User: The target is an archaeal metallopeptidase domain-containing protein: METPQNNMDVSESLDRSFNFSEVFQLVKRSVKTSIGRRRTGLMLGLADLPDYIGAFHQMGSNFIVMNRSLLDQITHLAKDRRYINAYVFYTLLHEYLHTLGYADEGDVRRLTRQICSRILGPDHPATRLAVDGPAVMFPEITFQHHGESRSRRLPKFEIVREFEKEYRSYVA

The starting design is a 77-residue minibinder: SLSFFQIMKFSPEELIEKIFEILGKMPPEEAEKKAKELVKEYKKAKTKTEIAAVMIQLILVLWELSPRYAEYMRRKQ

Backbone model:
């Protein structure tokens, strides 16, 4: 059973996070607390993807890939770091569940909502992302499938160094 | 409604085949050079992490090429 002390610690820690590693540690702790599952050996890749894709996971690999172009837009539009951290938490949580073997998108969306609500509370920006979707929170971003090409160059793939060890900041 | 999150299950061989099928239909591009480099990296890869990293990059090349190919074919008509 979760205690109120544990939930408050994760929410406060998330709101104060500065890098992918700190947020990811909170994701792993939240999943372990909520459903008793965990894993290690994951890597984070960043790549410019179409704006309608926030992240992906190749089944059987040890990678989570986040859309760098979209994260950059969110970093500029968000009210403050709390919202940026909430987006990163929400996105990593969804893909982390896939890395644990949850293949059904409906199940993962349900689990994401449940974990966010239980750990962060119903009003936390990450919970609102899980319930309402990113387009509601960031209406300035066009999540178009068939818009004009946003990128004429090959996508650059960047591996976030020491994702499970040291931080790599995404805040200016 | 399109999925904001994607889950993929391709083999490296499937990705390579699809990429070069598309490239063979279009004029030479920067993507062809990158794809050839990735094939060489795949042949050298020894660990699951190295193979996965090459596989992710092949997926990114395919995603970049697919809309370009559709547009190229449309213009030829």
């Amino acid at each position: 059973m979760e205690t109120p002390q544990n939930n408050m610690d994760v929410s406060e820690s998330l709101d104060r996070s500065f890098n992918f590693s700190e947020v990811f540690q909170l994701v792993k702790r939240s999943v372990k607390t909520s459903i008793g599952r965990r894993r290690t050996g994951l890597m984070l890749g960043l790549a410019d993807l179409p704006d309608y894709i926030g992240a992906f996971h190749q089944m059987g690999s040890n990678f989570i890939v986040m859309n760098r172009s979209l994260l950059d837009q969110i970093t500029h539009l968000a009210k403050d770091r709390r919202y940026i951290n909430a987006y990163v938490f929400y996105t990593l949580l969804h893909e982390y569940l896939h890395t644990l073997g949850y293949a059904d998108e409906g199940d993962v969306r349900r689990l994401t909502r449940q974990i966010c609500s239980r750990i962060l509370g119903p009003d936390h920006p990450a919970t609102r992302l899980a319930v309402d979707g990113p387009a509601v929170m960031f209406p300035e971003i066009t999540f178009q499938h068939h818009g004009e090409s946003r990128s004429r160059r090959l996508p650059k793939f960047e591996i976030v160094r020491e994702f499970e060890k040291e931080y790599r900041s995404y805040v200016a | 409604s399109l999925s904001f999150f994607q889950i993929m299950k391709f083999s490296p061989e499937e990705l390579i085949e699809k990429i070069f099928e598309i490239l063979g239909k279009m004029p030479p591009e920067e993507a062809e050079k990158k794809a050839k480099e990735l094939v060489k990296e795949y042949k050298k890869a020894k660990t699951k992490t190295e193979i996965a990293a090459v596989m992710i990059q092949l997926i990114l090349v395919l995603w970049e090429l697919s809309p370009r190919y559709a547009e190229y074919m449309r213009r030829k008509q």

Where do they meet?

Expert: The binder's fourth helix lies across target strands bearing Met43, Ala47, Phe56, Phe63 and Val65, and reaches loop residues including Gln58, Asn62, Leu154, Pro155 and Phe157. The binder's first helix sits against target residues 53 to 59, using both nonpolar side chains and backbone hydrogen bonds. Every structure and outcome here is predicted, and none is measured. Each variant is compared with the template, the best design so far.

User: What does tyrosine in place of Glu64, in the binder's fourth helix, do?

Expert: It is predicted to impair binding severely, so the starting design remains the template. Glu64 rests against target Leu154 and Pro155. With the larger, aromatic tyrosine, the binder cannot be placed reliably, which leaves no new contacts to explain the drop.

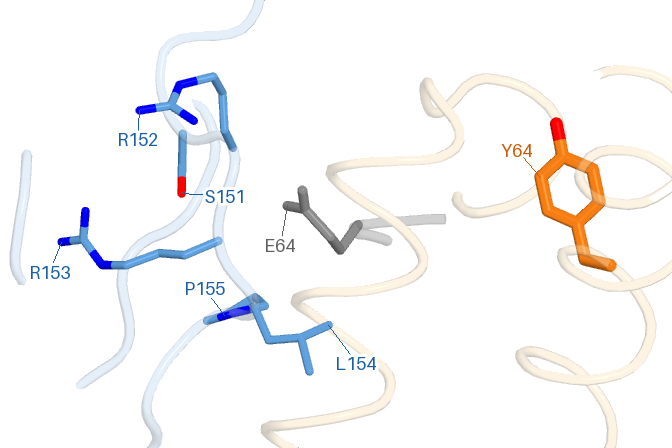
Tyrosine in place of Glu64, overlaid on the template's pose near target Leu154 and Pro155, with the old side chain gray, the new one orange and target residues blue. In every panel, a dashed line is a polar contact in that particular model; only those that persist from model to model count as bonds in the text.

User: And methionine in place of Ile59, on the same helix?

Expert: That variant ranks worse. Ile59 touches target Phe56 and Gln58, whereas methionine keeps only Phe56, and binder Thr49 loses its hydrogen bond to target Asn62. A compact, branched side chain may fill this space better than a long, flexible one.

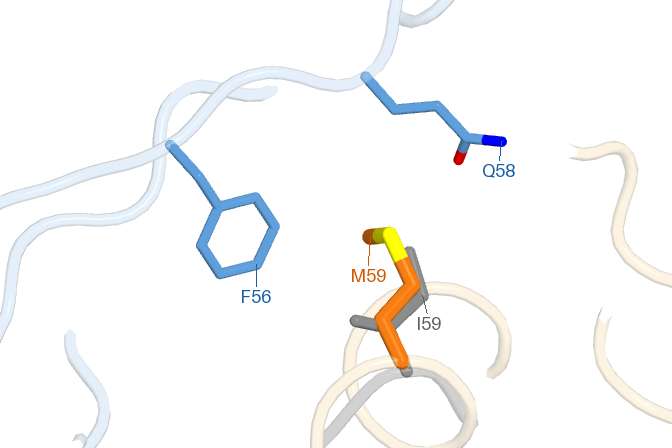
Methionine in place of Ile59, beside target Phe56 and Gln58.

User: What about phenylalanine in place of the neighboring Leu60?

Expert: The result is a poorer predicted binder. Leu60 nestles among target Ala47, Phe56 and Phe157, while the variant has no dependable pose. Both side chains are hydrophobic, so the likely difficulty is fitting a rigid ring into a space that suits leucine.

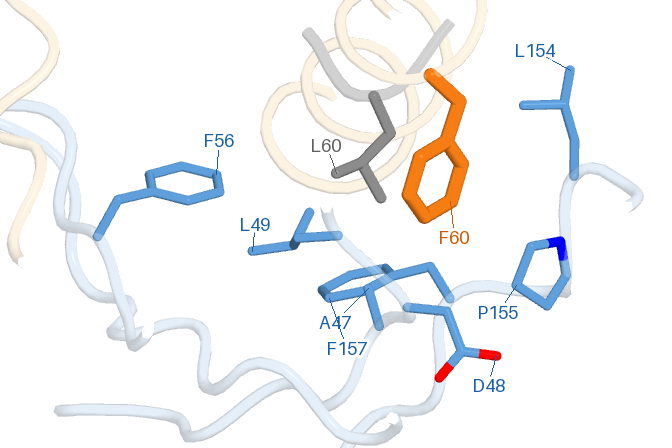
Phenylalanine in place of Leu60, with target residues including Ala47, Phe56 and Phe157.

User: How does glycine in place of Ala52, earlier in that helix, fare?

Expert: It is predicted to improve binding, and Gly52 enters the template. Alanine presses against target Ser61 and Phe63, which glycine only grazes. Binder Lys48 gains contact with target Asn62, while binder Ile7 loses target Ala103. Glycine usually costs helix stability, but removing the methyl group may let this part of the helix settle more comfortably against the target.

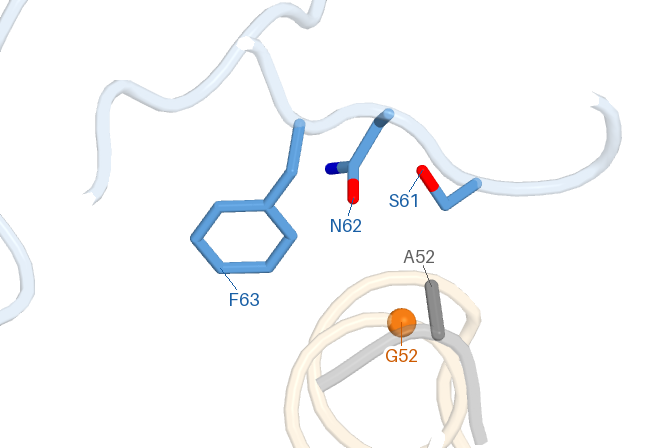
Glycine in place of Ala52, facing target Ser61, Asn62 and Phe63.

User: What follows from lysine in place of Glu71, toward the binder's C-terminus?

Expert: The ranking is essentially unchanged, and the template keeps Glu71. The glutamate has no consistent partner, and lysine merely brushes target Glu148, while binder Leu2 loses target His145. Opposite charges meeting so lightly probably contribute little.

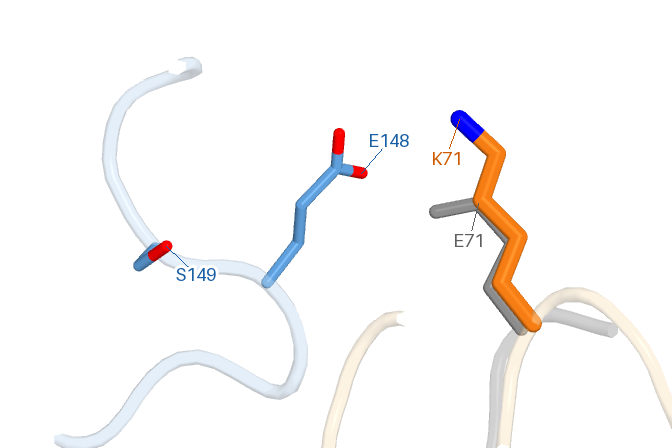
Lysine in place of Glu71, near target Glu148 and Ser149.

User: In the binder's first helix, what about aspartate in place of Phe4?

Expert: This is computed to be highly unfavorable. Phe4 sits among target Ile53, Gly54, Leu70, Tyr87, Pro134 and Phe143, with backbone hydrogen bonds to target Gly54 and Ala55. The variant cannot be positioned with confidence. A short, charged side chain presumably gives up the ring's packing and is costly to strip of water in such nonpolar surroundings.

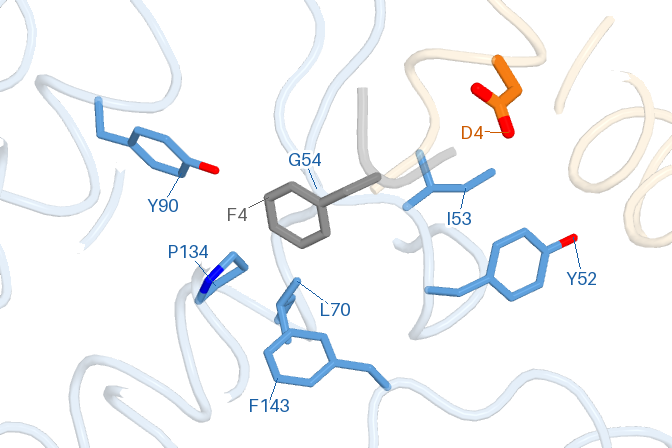
Aspartate in place of Phe4, overlaid on the template's pose among target Ile53, Leu70, Pro134 and Phe143.

User: Suppose the binder has leucine in place of Lys9 and alanine in place of Ile56.

Expert: The pair ranks far worse. In the template, Lys9 in the first helix touches target Met59, and Ile56 in the fourth fits against target Phe56, Phe63, Val65 and Phe157. No reliable pose emerges for the variant. Shrinking the side chain in that hydrophobic cluster is a plausible cause, although neither substitution is tested alone.

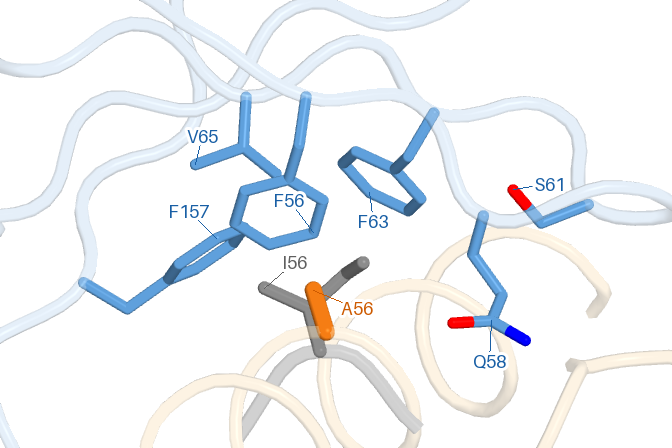
Alanine in place of Ile56, with target Phe56, Phe63, Val65 and Phe157.

User: What happens with lysine in place of Phe5, in the first helix?

Expert: Predicted binding stays about level, so the template stands. Phe5 contacts target Ala55, Tyr90, Thr91, His94 and Glu95, whereas lysine finds no lasting partner. The binder shifts: its Phe4 gains target Leu49 and Phe56 but loses the backbone bond to target Gly54, and its Met8 backbone bonds to target Gln58. The new arrangement may offset the missing ring.

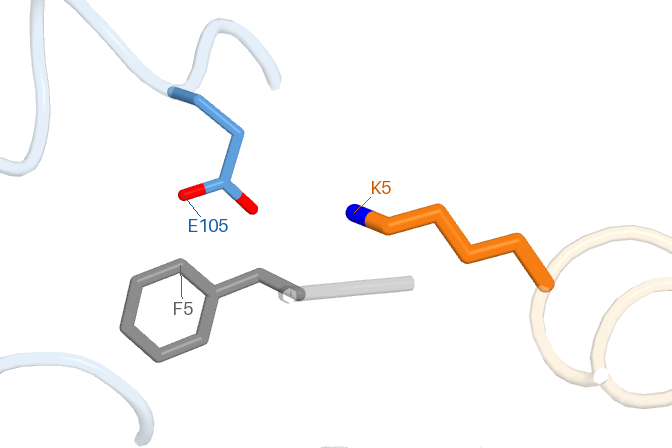
Lysine in place of Phe5, with the old binder overlaid on the new pose and target Glu105 drawn.

User: And phenylalanine in place of the adjacent Gln6?

Expert: It is predicted to impair binding. The backbone bonds to target Ala55 and His57 survive, as does contact with target Phe56, but this position loses target Ile53, and binder Leu2 loses target Tyr52. The ring seems to fit less well than the slimmer glutamine.

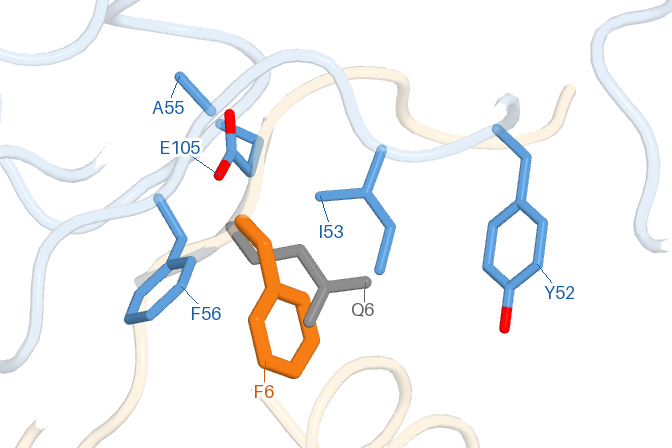
Phenylalanine in place of Gln6, near target Tyr52, Ile53, Ala55 and Phe56.

User: How about glutamate in place of Thr49, early in the fourth helix?

Expert: That substitution is computed to be unfavorable. Thr49 lies against target Met43 and Phe63 and hydrogen-bonds to target Asn62, while glutamate retains only Met43. The pose also moves, trading contacts around binder Leu2 and Phe4. Threonine probably suits this spot because it combines close packing with a short-reach hydrogen bond.

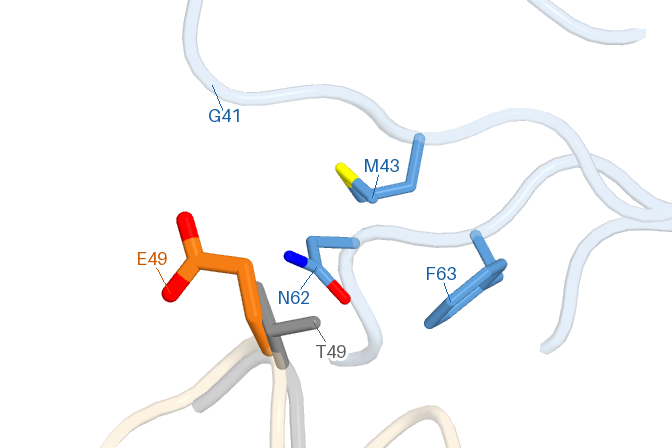
Glutamate in place of Thr49, beside target Met43, Asn62 and Phe63.

User: What does phenylalanine in place of Ile59 give?

Expert: A much poorer predicted binder. Like methionine, it keeps target Phe56 and loses target Gln58. Binder Lys48 also parts from target Asn62, and gains elsewhere, such as binder Glu64 meeting target Pro155, apparently do not compensate. Both replacements suggest a preference for isoleucine's shape, though the contacts do not clearly explain the larger penalty here.

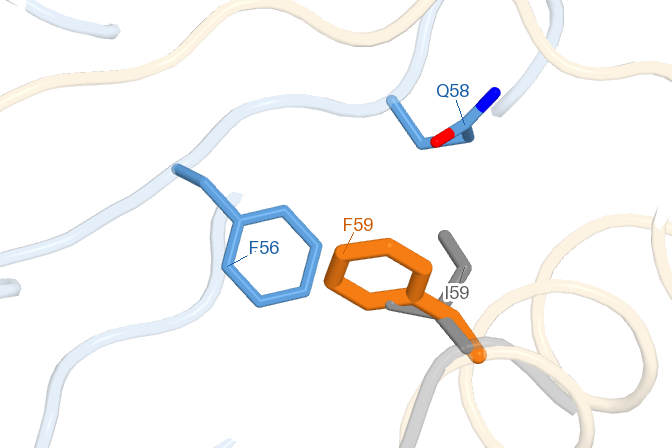
Phenylalanine in place of Ile59, beside target Phe56 and Gln58.

User: What about tyrosine in place of Glu64 on the current template?

Expert: Here it ranks better, and Tyr64 is carried forward. Glutamate touches only target Leu154 in this template, while tyrosine spans target Arg153, Leu154 and Pro155, plausibly giving the loop a broad surface to rest on. The same substitution ranks far worse in the starting design, which differs only in having Ala52. Its benefit therefore appears to depend on Gly52, although the contacts do not show why.

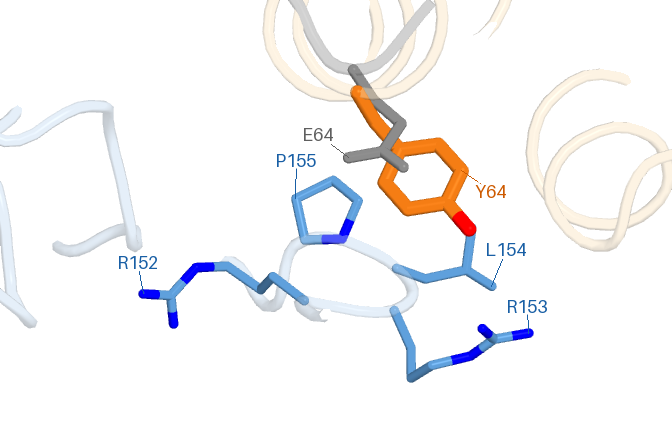
Tyrosine in place of Glu64, alongside target Arg153, Leu154 and Pro155.

User: How do glutamate in place of Phe5 and glutamate in place of Thr49 behave together?

Expert: They are predicted to impair binding greatly. The variant has no trustworthy pose, whereas the template sets Phe5 near target Tyr90, His94 and Glu95 and bonds Thr49 to target Asn62. Glutamate at binder position 49 is already unfavorable alone. A negative charge near target Glu95 might add a penalty that lysine avoids, but its share cannot be separated.

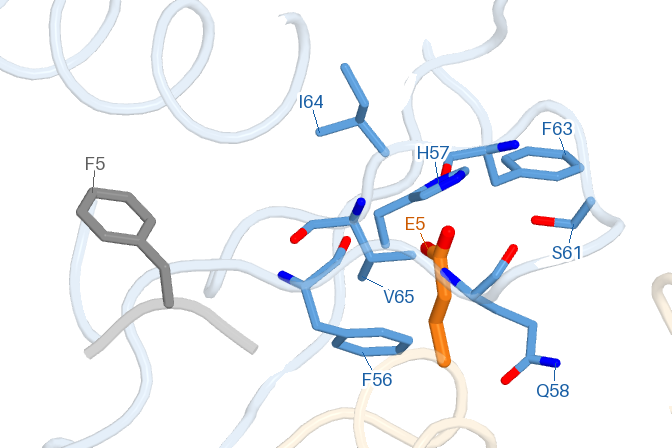
Glutamate in place of Phe5, overlaid on the template's pose, with target Phe56, His57, Gln58 and Phe63.

User: And glutamate in place of Ser3, in the binder's opening loop, with arginine in place of Val61, in its fourth helix?

Expert: This variant ranks far worse. Ser3 lightly touches target Tyr52, Ile53 and Glu105, and glutamate holds none of them. Val61 skims target Pro155, while arginine leans on target Leu154. Repulsion from target Glu105 or arginine's bulk could matter, but these small contact changes leave the size of the drop unexplained.

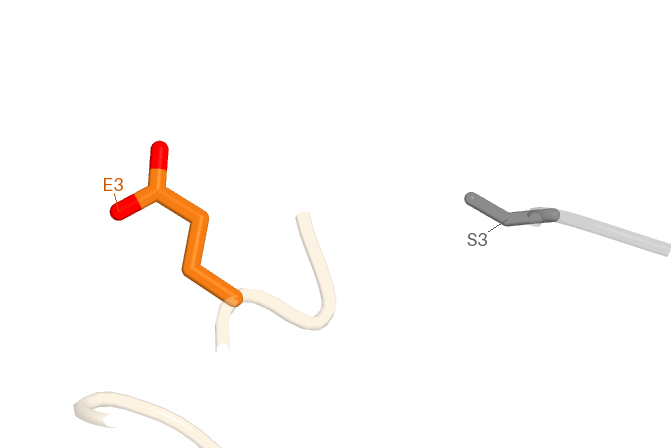
Glutamate in place of Ser3, with the old binder overlaid on the new pose and no target residue close enough to draw.

User: What about leucine in place of Phe10, just after the first helix, with histidine in place of Met55, in the fourth?

Expert: The combination is computed to be favorable, and both join the template. Leu10 lacks the backbone hydrogen bond that Phe10 makes to target Gln58, and His55 only grazes that glutamine, which Met55 packs against. The binder shifts, its Phe4 leaving target Gly54 and Leu70 for target Leu49 and Phe56. Since the local contacts diminish, the gain may come from this reseating, and neither substitution can be credited alone.

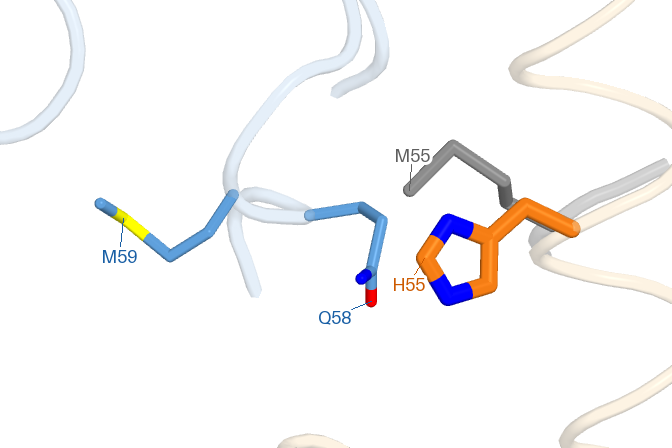
Histidine in place of Met55, near target Gln58 and Met59.

User: What is the effect of valine in place of Lys48 and serine in place of Arg68, far apart along the fourth helix?

Expert: They make a far poorer predicted binder. Lys48 contacts target Ser61 and Asn62, despite lying near the like charge of target Arg39. Valine removes that charge but keeps only Asn62. Arg68 hydrogen-bonds to the backbone of target Ser151, whereas serine just brushes target Arg150. Lost reach at either position may outweigh any relief from repulsion.

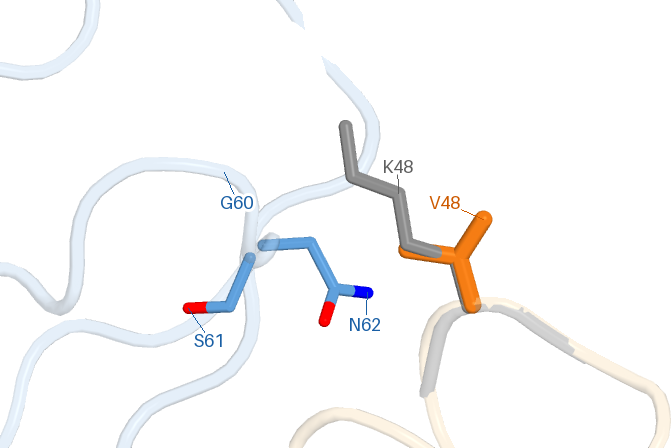
Valine in place of Lys48, beside target Gly60, Ser61 and Asn62.

User: And glutamate in place of Tyr64 with lysine in place of Arg68?

Expert: That pair ranks worse, and the template is retained. Glutamate keeps target Arg153 and Leu154 but loses Pro155. Lysine preserves the positive charge but not the bond to target Ser151, and binder Ile56 loses target Gln58. The decline agrees with tyrosine's advantage alongside Gly52. Arginine's hydrogen-bonding group may matter too, but no variant isolates it.

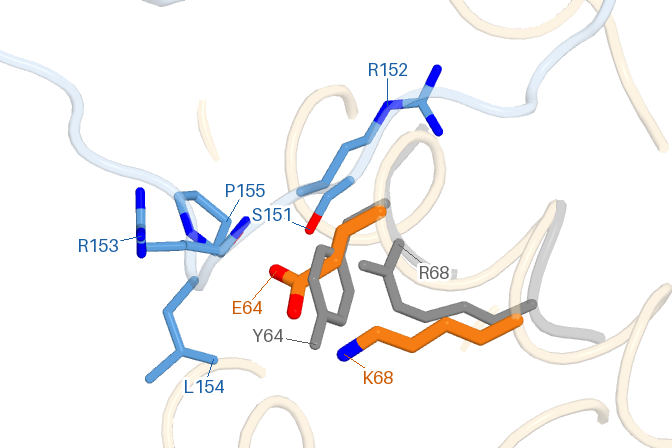
Glutamate in place of Tyr64 and lysine in place of Arg68, along target Ser151 to Pro155.

User: Which design ranks best overall?

Expert: The one carrying Leu10, Gly52, His55 and Tyr64: SLSFFQIMKLSPEELIEKIFEILGKMPPEEAEKKAKELVKEYKKAKTKTEIGAVHIQLILVLWYLSPRYAEYMRRKQ

It ranks far better than the starting design, and its interface is predicted with confidence.

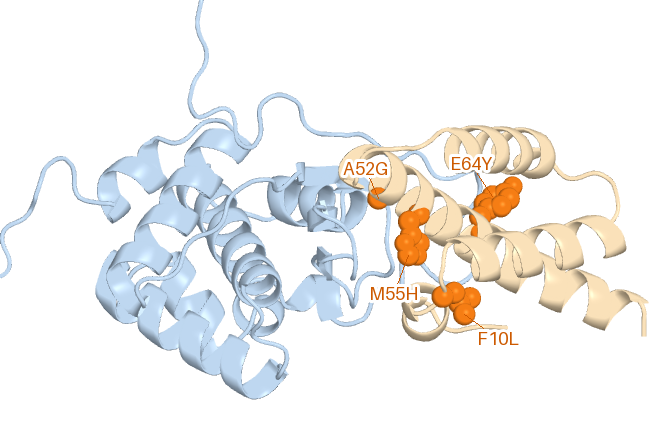
The final complex, with the target pale blue, the binder pale orange and side chains that differ from the start as orange spheres.

User: What does this target want from a binder?

Expert: The predictions favor a helix with branched hydrophobic side chains over the target's strands: binder Ile56 against target Phe63, Val65 and Phe157, and binder Leu60 against target Ala47, Pro155 and Phe157. From the first helix, aromatic Phe4 covers target Leu49, Pro50, Ile53 and Phe56 in the pose adopted with Leu10 and His55.

Near target Asn62, they favor binder Thr49 for its hydrogen bond, tiny Gly52 and possibly long Lys48. Along target Ser151 to Pro155, they favor binder Tyr64, provided Gly52 is present, and probably Arg68 reaching the backbone. Binder positions 5 and 71 accept lysine with little predicted change.

The predictions argue against aspartate at binder position 4, glutamate at 49, methionine in place of Ile59, and phenylalanine at 6, 59 or 60. Even on this largely hydrophobic surface, fit appears to count for more than added bulk.